The starting design is a nanobody (VHH) that sits against helical and loop residues of its target, cytochrome c-550 PedF. Nothing here is measured: every structure and outcome is a prediction.

Target: MKNLKKIALVVLATSTLAFGHGDVTPQAVETKGLEKVAADVIVNPFRDNEIAIEIGKSAYNTNCARCHGLGAVSGGVAPDLRALDPKDDDIDEYFVTKVMEGAVRNGNVYMPPFGEVLSSEAIWAIRSWVETLPTDDL

Starting design: QVQLVESGGGLVRPGGSLRLSCAASGSTDSIFGMGWYRQAPGKQRELVARILKGGTTKYADSVKGRFTISRDNAKNAVYLQMNSLKPEDTAVYYCNARAIGIRLEEYWGQGTQVTVSS

Predicted starting complex, target first:
């Protein structure tokens, strides 16, 4: 029962990847050095945290950059994440909820849900890195 | 685009109650928060209460315990129940909606007058 359940779980997880191809497939992120964050946290606990910023840069490039742009500079199709006010708690709640739930319109997946793959720590690390980016061209 | 239609303002004596309503129409799928701001003559517009799509609320300190914000997802509507009204609550009350498509957008209603007077 032990090994067969693990194999079946892995197969089911790979089946869900059929919605996204290559570039938009959610990738797990190592968060060593960050404190655990409860799933119901809706305000960025890692703002200006240097470890979170470093982890967030890597996590963004792996999970977000193909759609939201290098350095979070939007190409006009996906939101420019630098425009999400870093000091507005309502925007923090929007960000974490949107990343966890993704975006689905008319049965099409425009942004995969990351909540099953990215920890709360990883999601807030991404937010923390984006908050450090230049906004001169906004 | 999003249009906001407010109702429920009026004249009431101190200690009375009013219920404001705001209905959103148009491209409402991208709305993540709705709320109420107020502006008294000669003052800056200030937040009164807001409610996010997930149900989280925030209130100005001056109205906590007296005002309650709620929403009806099926009607795309937000309500402000105002109890124990004071002369200091006299203002034009504006419905606000915040939405994110490509960029952050804010929409405002026309305003409804609330007057608390003997």
């Amino acid at each position: 029962m032990k090994n067969l359940k693990k194999i079946a779980l892995v197969v089911l997880a790979t089946s869900t990847l059929a919605f996204g191809h290559g570039d938009v497939t959610p990738q797990a992120v190592e968060t060593k050095g960050l404190e655990k964050v409860a799933a119901d946290v809706i305000v960025n606990p890692f703002r200006d945290n240097e470890i979170a910023i470093e982890i967030g840069k890597s996590a963004y490039n792996t999970n977000c950059a193909r759609c939201h742009g290098l350095g979070a500079v939007s190409g006009g199709v996906a939101p420019d994440l630098r425009a999400l006010d870093p000091k507005d708690d309502d925007i923090d709640e929007y960000f974490v909820t949107k990343v966890m739930e993704g975006a689905v319109r008319n049965g099409n997946v425009y942004m995969p849900p990351f909540g099953e793959v990215l920890s709360s720590e990883a999601i807030w690390a991404i937010r923390s890195w984006v908050e450090t980016l230049p906004t001169d061209d906004l | 685009q999003v249009q906001l239609v407010e109702s429920g303002g009026g004249l009431v004596r101190p200690g009375g109650s009013l219920r404001l309503s705001c209905a959103a129409s148009g491209s409402t799928d991208s709305i993540f928060g709705m709320g109420w701001y107020r502006q008294a003559p000669g003052k800056q517009r200030e937040l009164v209460a807001r409610i996010l799509k997930g149900g989280t609320t925030k209130y100005a300190d001056s109205v906590k315990g007296r005002f309650t914000i709620s929403r009806d997802n099926a009607k795309n509507a937000v309500y402000l129940q105002m109890n124990s009204l004071k002369p200091e609550d006299t203002a034009v009350y504006y419905c606000n909606a915040r939405a994110i498509g490509i960029r952050l957008e804010e929409y405002w209603g026309q305003g409804t007058q609330v007057t608390v007077s003997s």

Numbering runs sequentially along each chain and follows no antibody scheme. In the binder's CDR1, Phe32 rests on target Ile91 and Tyr94. In CDR2, Arg50 forms a salt bridge with target Asp90, Leu52 lies against Asp90 and Glu93, and Thr56 hydrogen-bonds to Glu93. In CDR3, Arg98 pairs with target Asp88 and Asp90, Ile100 touches target Leu84 and Tyr94, and Ile102 lies along the target loop at Gly76, Val77 and Ala78. This design is the first running best.

## Mutant 1: T56N

Binder Thr56 hydrogen-bonds to target Glu93, so what does asparagine do in its place? Predicted affinity is essentially unchanged, and the mutation is not kept. Asn56 retains the bond and rests against Glu93, suggesting that either polar side chain serves. Elsewhere, binder Lys58 gains a salt bridge to target Asp90, while Ile102 loses target Val77.

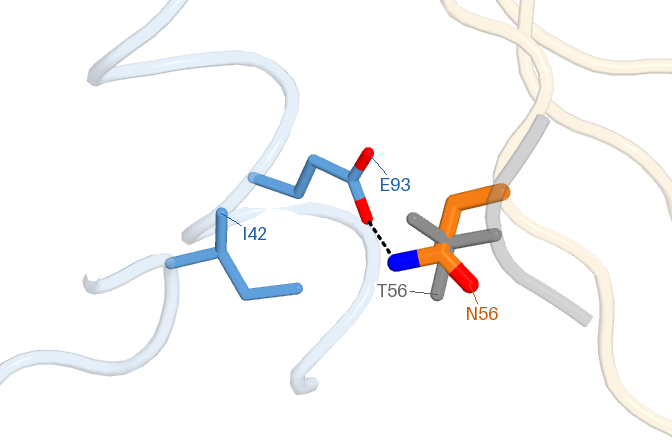
T56N near target Ile42 and Glu93, with the old side chain gray, the new one orange and target residues blue. Dashes in these pictures mark polar contacts in a single prediction; only those that persist from model to model count as bonds in the text.

## Mutant 2: R98F

What happens when phenylalanine replaces binder Arg98, the salt-bridge partner of target Asp88 and Asp90? Predicted affinity decreases sharply. No reliable binding arrangement emerges, probably because an uncharged ring cannot pair with the carboxylates.

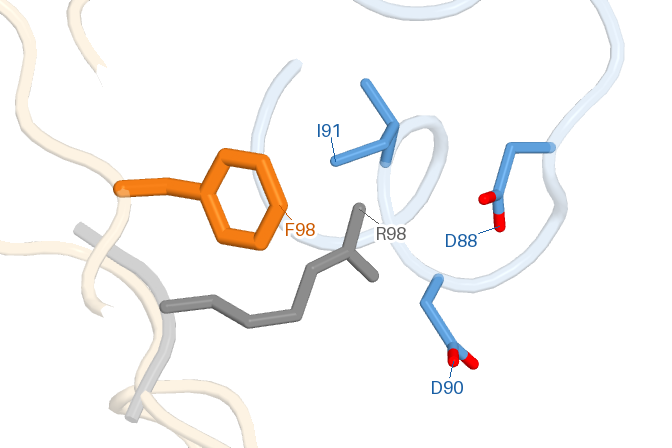
R98F with target Asp88, Asp90 and Ile91.

## Mutant 3: R50E

Binder Arg50 lies against target Asp90 and pairs with its charge, so how does glutamate compare? The predicted loss is large. The nanobody's placement becomes uncertain, likely because attraction to Asp90 turns into repulsion.

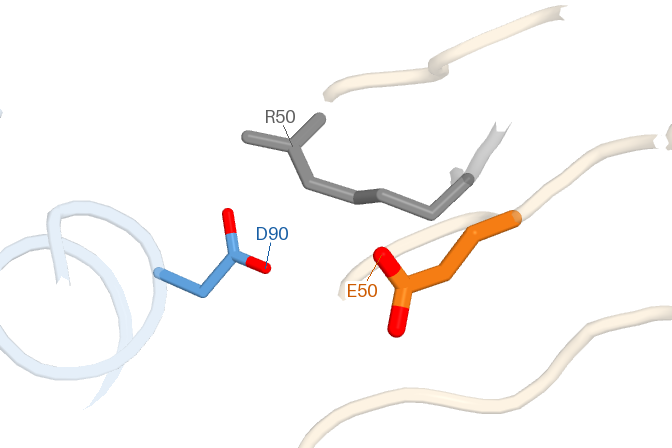
R50E beside target Asp90.

## Mutant 4: L52M

How does methionine fare where binder Leu52 touches target Asp90 and Glu93? Predicted affinity increases, and this mutant becomes the running best. Met52 touches the same residues, while binder Thr56 settles against Glu93, Lys58 forms a salt bridge with Asp90, and Ile102 loses target Val77. A flexible, unbranched chain may help CDR2 fit, although similar shifts accompany T56N without a gain.

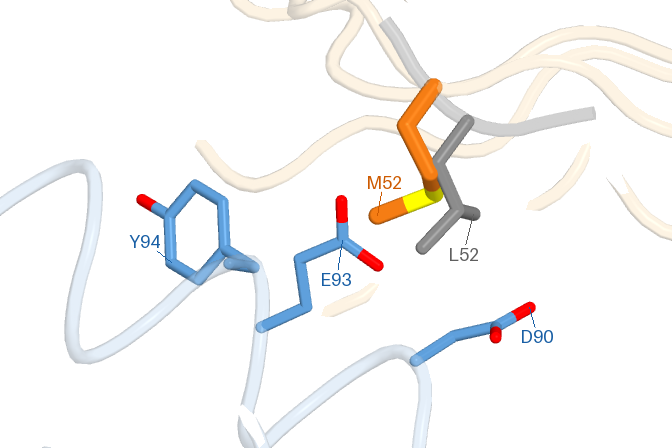
L52M with target Asp90, Glu93 and Tyr94.

## Mutant 5: T56N

With Met52 present, binder Thr56 both touches and hydrogen-bonds to target Glu93, so what does asparagine do now? The prediction stays about level, and threonine remains. Asn56 makes the same contacts, its amide apparently standing in for the hydroxyl as a hydrogen-bond donor.

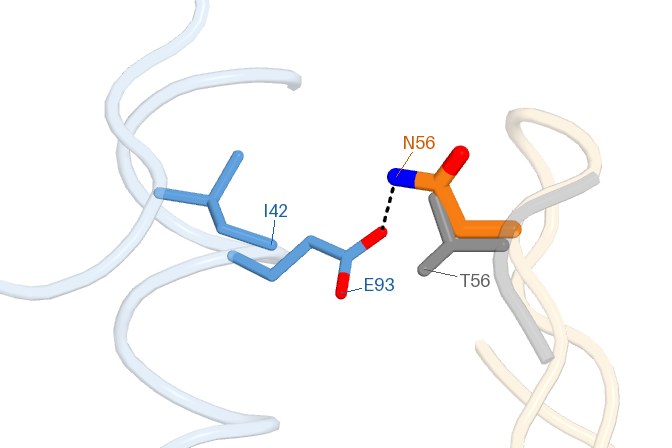
T56N beside target Ile42 and Glu93.

## Mutant 6: R50Q

What if glutamine takes over from binder Arg50, which pairs with target Asp90? Predicted affinity decreases steeply, and the complex has no dependable model. Glutamine is polar but neutral, so losing the arginine seems costly even without adding repulsion.

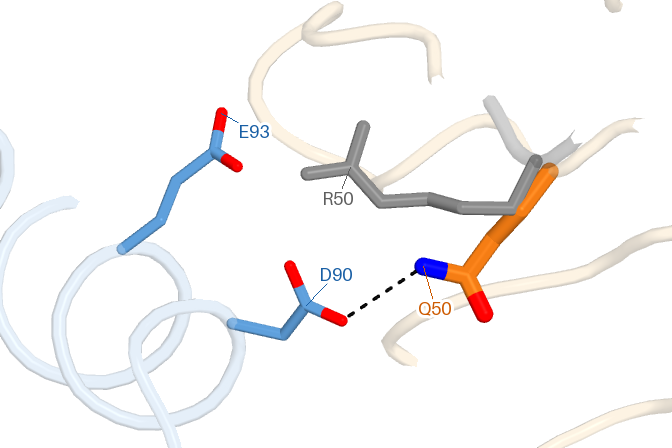
R50Q with target Asp90 and Glu93.

## Mutant 7: R98Y

How does tyrosine compare with binder Arg98, which bridges target Asp88 and Asp90? It brings a large predicted loss, leaving the binding geometry unresolved. Its hydroxyl can donate a hydrogen bond, but that is probably a poor substitute for a positive charge between acidic side chains.

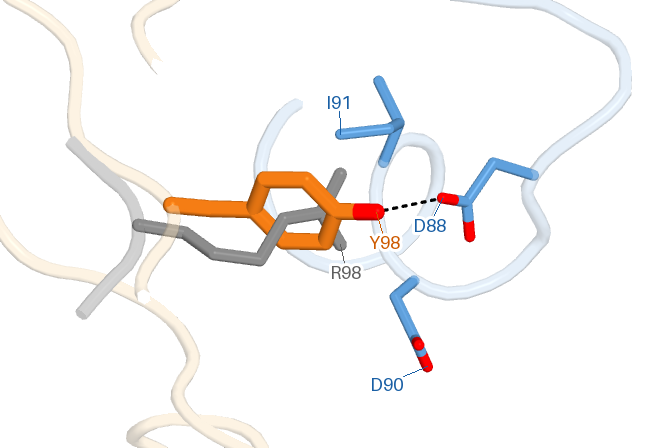
R98Y with target Asp88, Asp90 and Ile91.

## Mutant 8: R50W

Binder Arg50 offers target Asp90 both packing and charge, so what follows from tryptophan? Predicted affinity decreases greatly, and no trustworthy placement is found. Acidic, neutral polar and aromatic replacements all fare badly, which points to the salt bridge as the feature that matters.

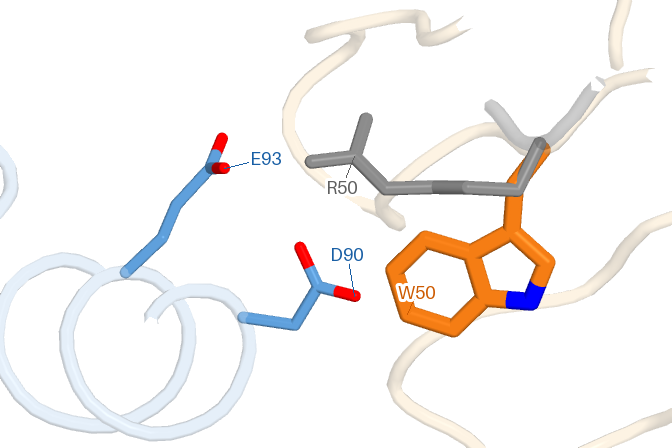
R50W with target Asp90 and Glu93.

## Mutant 9: G101R

What does arginine do in place of binder Gly101, which only grazes target Pro79? The result is a predicted gain, making L52M+G101R the running best. Arg101 lies near target Arg105, where like charges should repel, so the contacts do not explain the improvement.

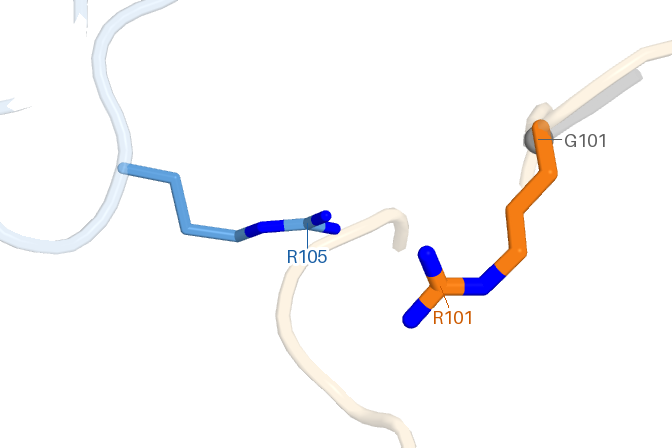
G101R beside target Arg105.

## Mutant 10: F32N

Binder Phe32 rests on target Ile91 and Tyr94, so how does asparagine fare there? A large predicted loss follows, with no well-defined complex. A small polar amide probably cannot cover this hydrophobic part of the helix as the ring does.

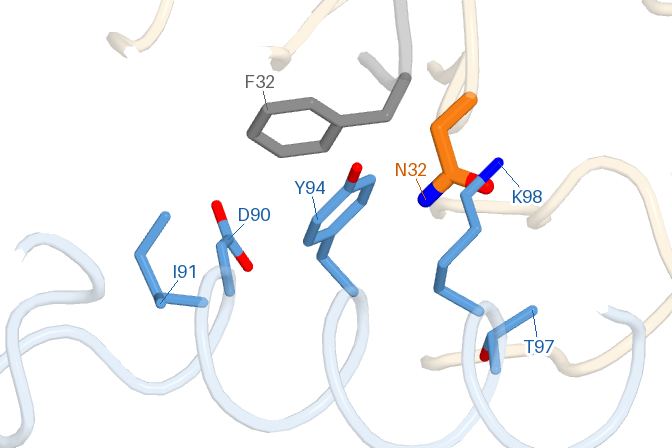
F32N with target Asp90, Ile91, Tyr94, Thr97 and Lys98.

## Mutant 11: L104F

What comes of putting phenylalanine at binder Leu104, which just brushes target Ile91? Predicted affinity decreases, so leucine stays. Phe104 makes no consistent contact with the target, suggesting that the ring adds bulk without finding a surface to cover.

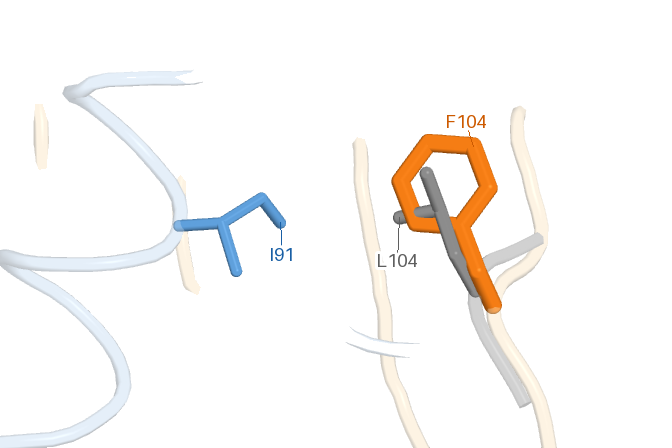
L104F beside target Ile91.

## Mutant 12: I102K

In the running best, binder Ile102 touches target Gly76 and Ala78, and its backbone hydrogen-bonds to that of target Asp80. What does lysine change? There is a predicted loss. Lys102 keeps the backbone bond but gives up the packing, likely because these small nonpolar loop residues suit a compact hydrophobic partner better than a long charged one.

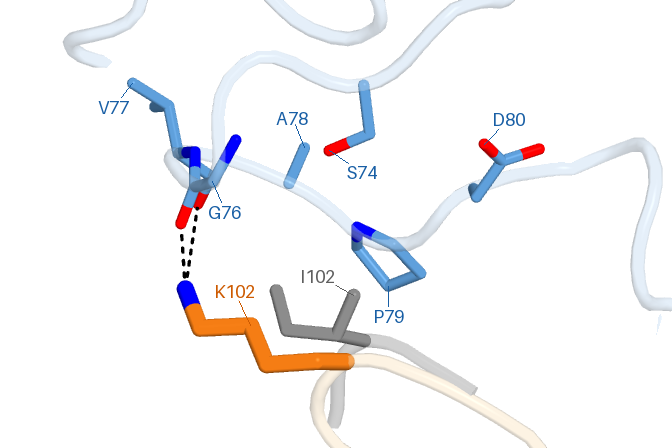
I102K with target Ser74, Gly76, Val77, Ala78, Pro79 and Asp80.

## Mutant 13: R98Y

With Arg101 now in CDR3, what happens when tyrosine replaces binder Arg98 opposite target Asp88 and Asp90? Predicted affinity again decreases sharply, and the nanobody cannot be placed reliably. A positive charge elsewhere in the loop apparently does not replace one positioned at the aspartates.

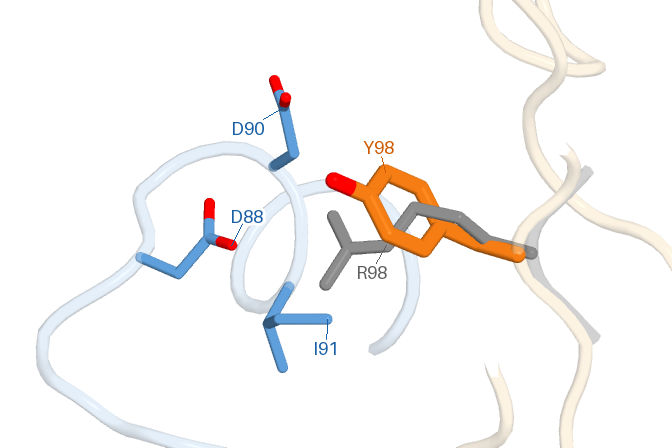
R98Y near target Asp88, Asp90 and Ile91.

## Mutant 14: L104P

Binder Leu104 has only glancing contact with target Ile91, so what does proline do there? Predicted affinity increases, and L52M+G101R+L104P becomes the running best. Pro104 and its binder neighbour Arg103 both come to rest on target Ala83. Proline restricts the backbone and may hold CDR3 in a shape that fits this surface.

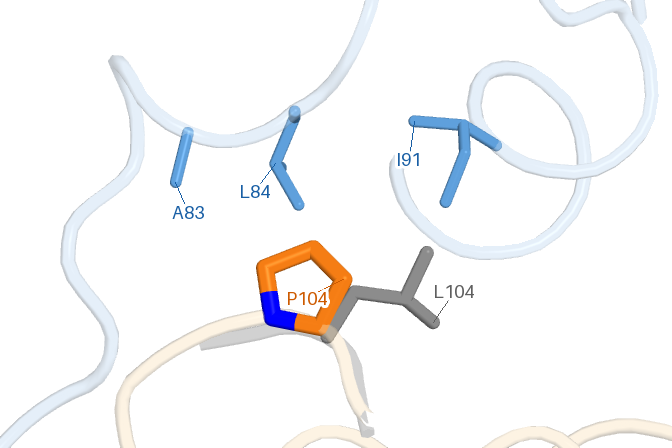
L104P with target Ala83, Leu84 and Ile91.

## Mutant 15: F32I

How does isoleucine compare with binder Phe32 against target Ile91 and Tyr94? The mutant shows a large predicted loss. Ile32 still touches Tyr94 but no longer reaches Ile91, so hydrophobicity alone seems insufficient without the ring's size and shape.

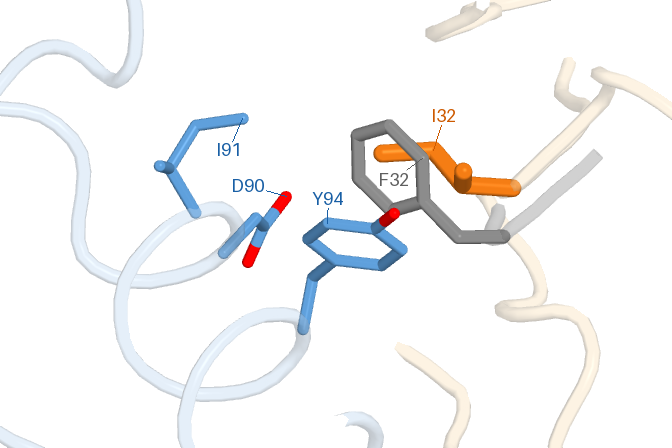
F32I with target Asp90, Ile91 and Tyr94.

## Mutant 16: F32T

What about threonine where binder Phe32 spans target Ile91 and Tyr94? Predicted affinity decreases greatly, and the binding mode is left in doubt. Threonine, asparagine and isoleucine are all smaller and nonaromatic, which supports the idea that this patch needs a broad ring.

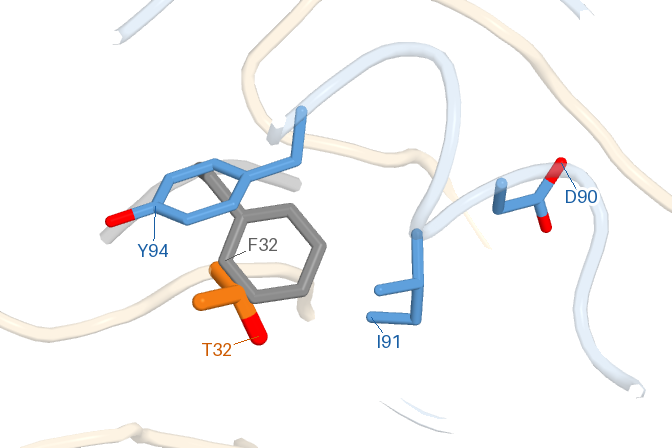
F32T with target Asp90, Ile91 and Tyr94.

## Mutant 17: M52L

Binder Met52 lies against target Asp90 and Glu93, so what happens on returning to leucine? Predicted affinity holds about steady, and methionine is retained. Leu52 touches the same residues. The contacts do not explain why methionine's earlier advantage is absent, though it may depend on the rest of the sequence.

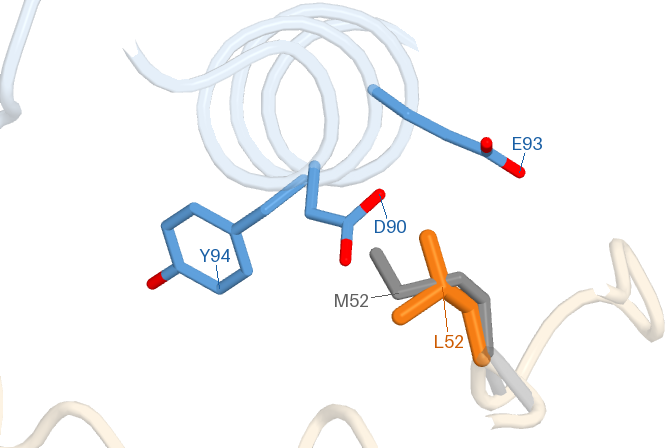
M52L with target Asp90, Glu93 and Tyr94.

## Mutant 18: R103T

Binder Arg103 forms a salt bridge with target Asp80 and touches target Ala83 and Leu138, so how does threonine fare? It gives a predicted loss and is not kept. Thr103 retains only the Ala83 contact, probably because it lacks the charge for Asp80 and the reach for Leu138.

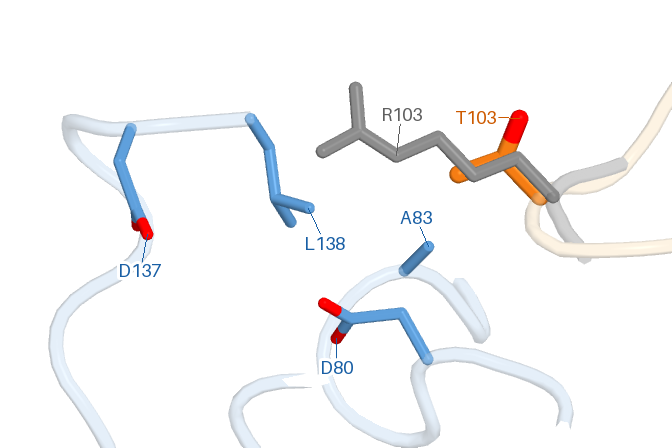
R103T with target Asp80, Ala83, Asp137 and Leu138.

## What the predictions favor

The best design overall is L52M+G101R+L104P, with a large predicted gain in affinity over the start.

Final design: QVQLVESGGGLVRPGGSLRLSCAASGSTDSIFGMGWYRQAPGKQRELVARIMKGGTTKYADSVKGRFTISRDNAKNAVYLQMNSLKPEDTAVYYCNARAIRIRPEEYWGQGTQVTVSS

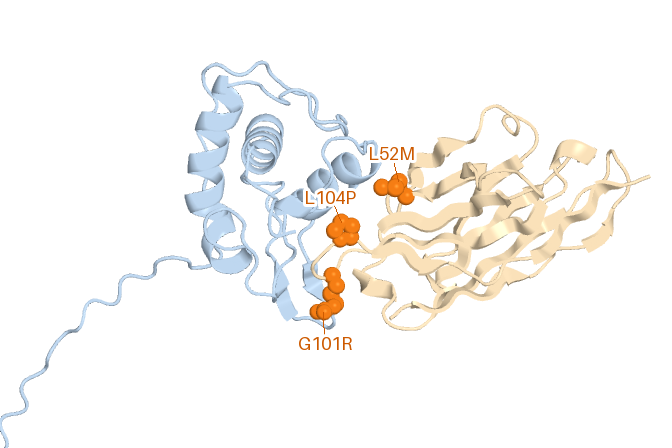
The final complex, with the target pale blue, the binder pale orange and side chains that differ from the start as orange spheres.

The predictions favor a binder that matches both the acidic and the hydrophobic parts of this site. Binder Arg50 and Arg98 supply positive charge to target Asp90, with Arg98 also reaching Asp88, while binder Phe32 lays an aromatic ring across target Ile91 and Tyr94. These positions appear to carry the interface, since every replacement tried brings a large predicted loss.

Further along CDR3, the models prefer hydrophobic isoleucine at 102 against the target's Gly76 loop, long and positive arginine at 103 for target Asp80, and proline at 104 beside target Ala83. Arginine is also favored over glycine at 101, for unclear reasons. There is more freedom near target Glu93, where binder position 56 accepts threonine or asparagine and, in the final design, position 52 accepts methionine or leucine.

The predictions argue against removing or reversing the charges that face the target's aspartates, shrinking the ring at binder position 32, and placing lysine at 102 or a bulky aromatic side chain at 104.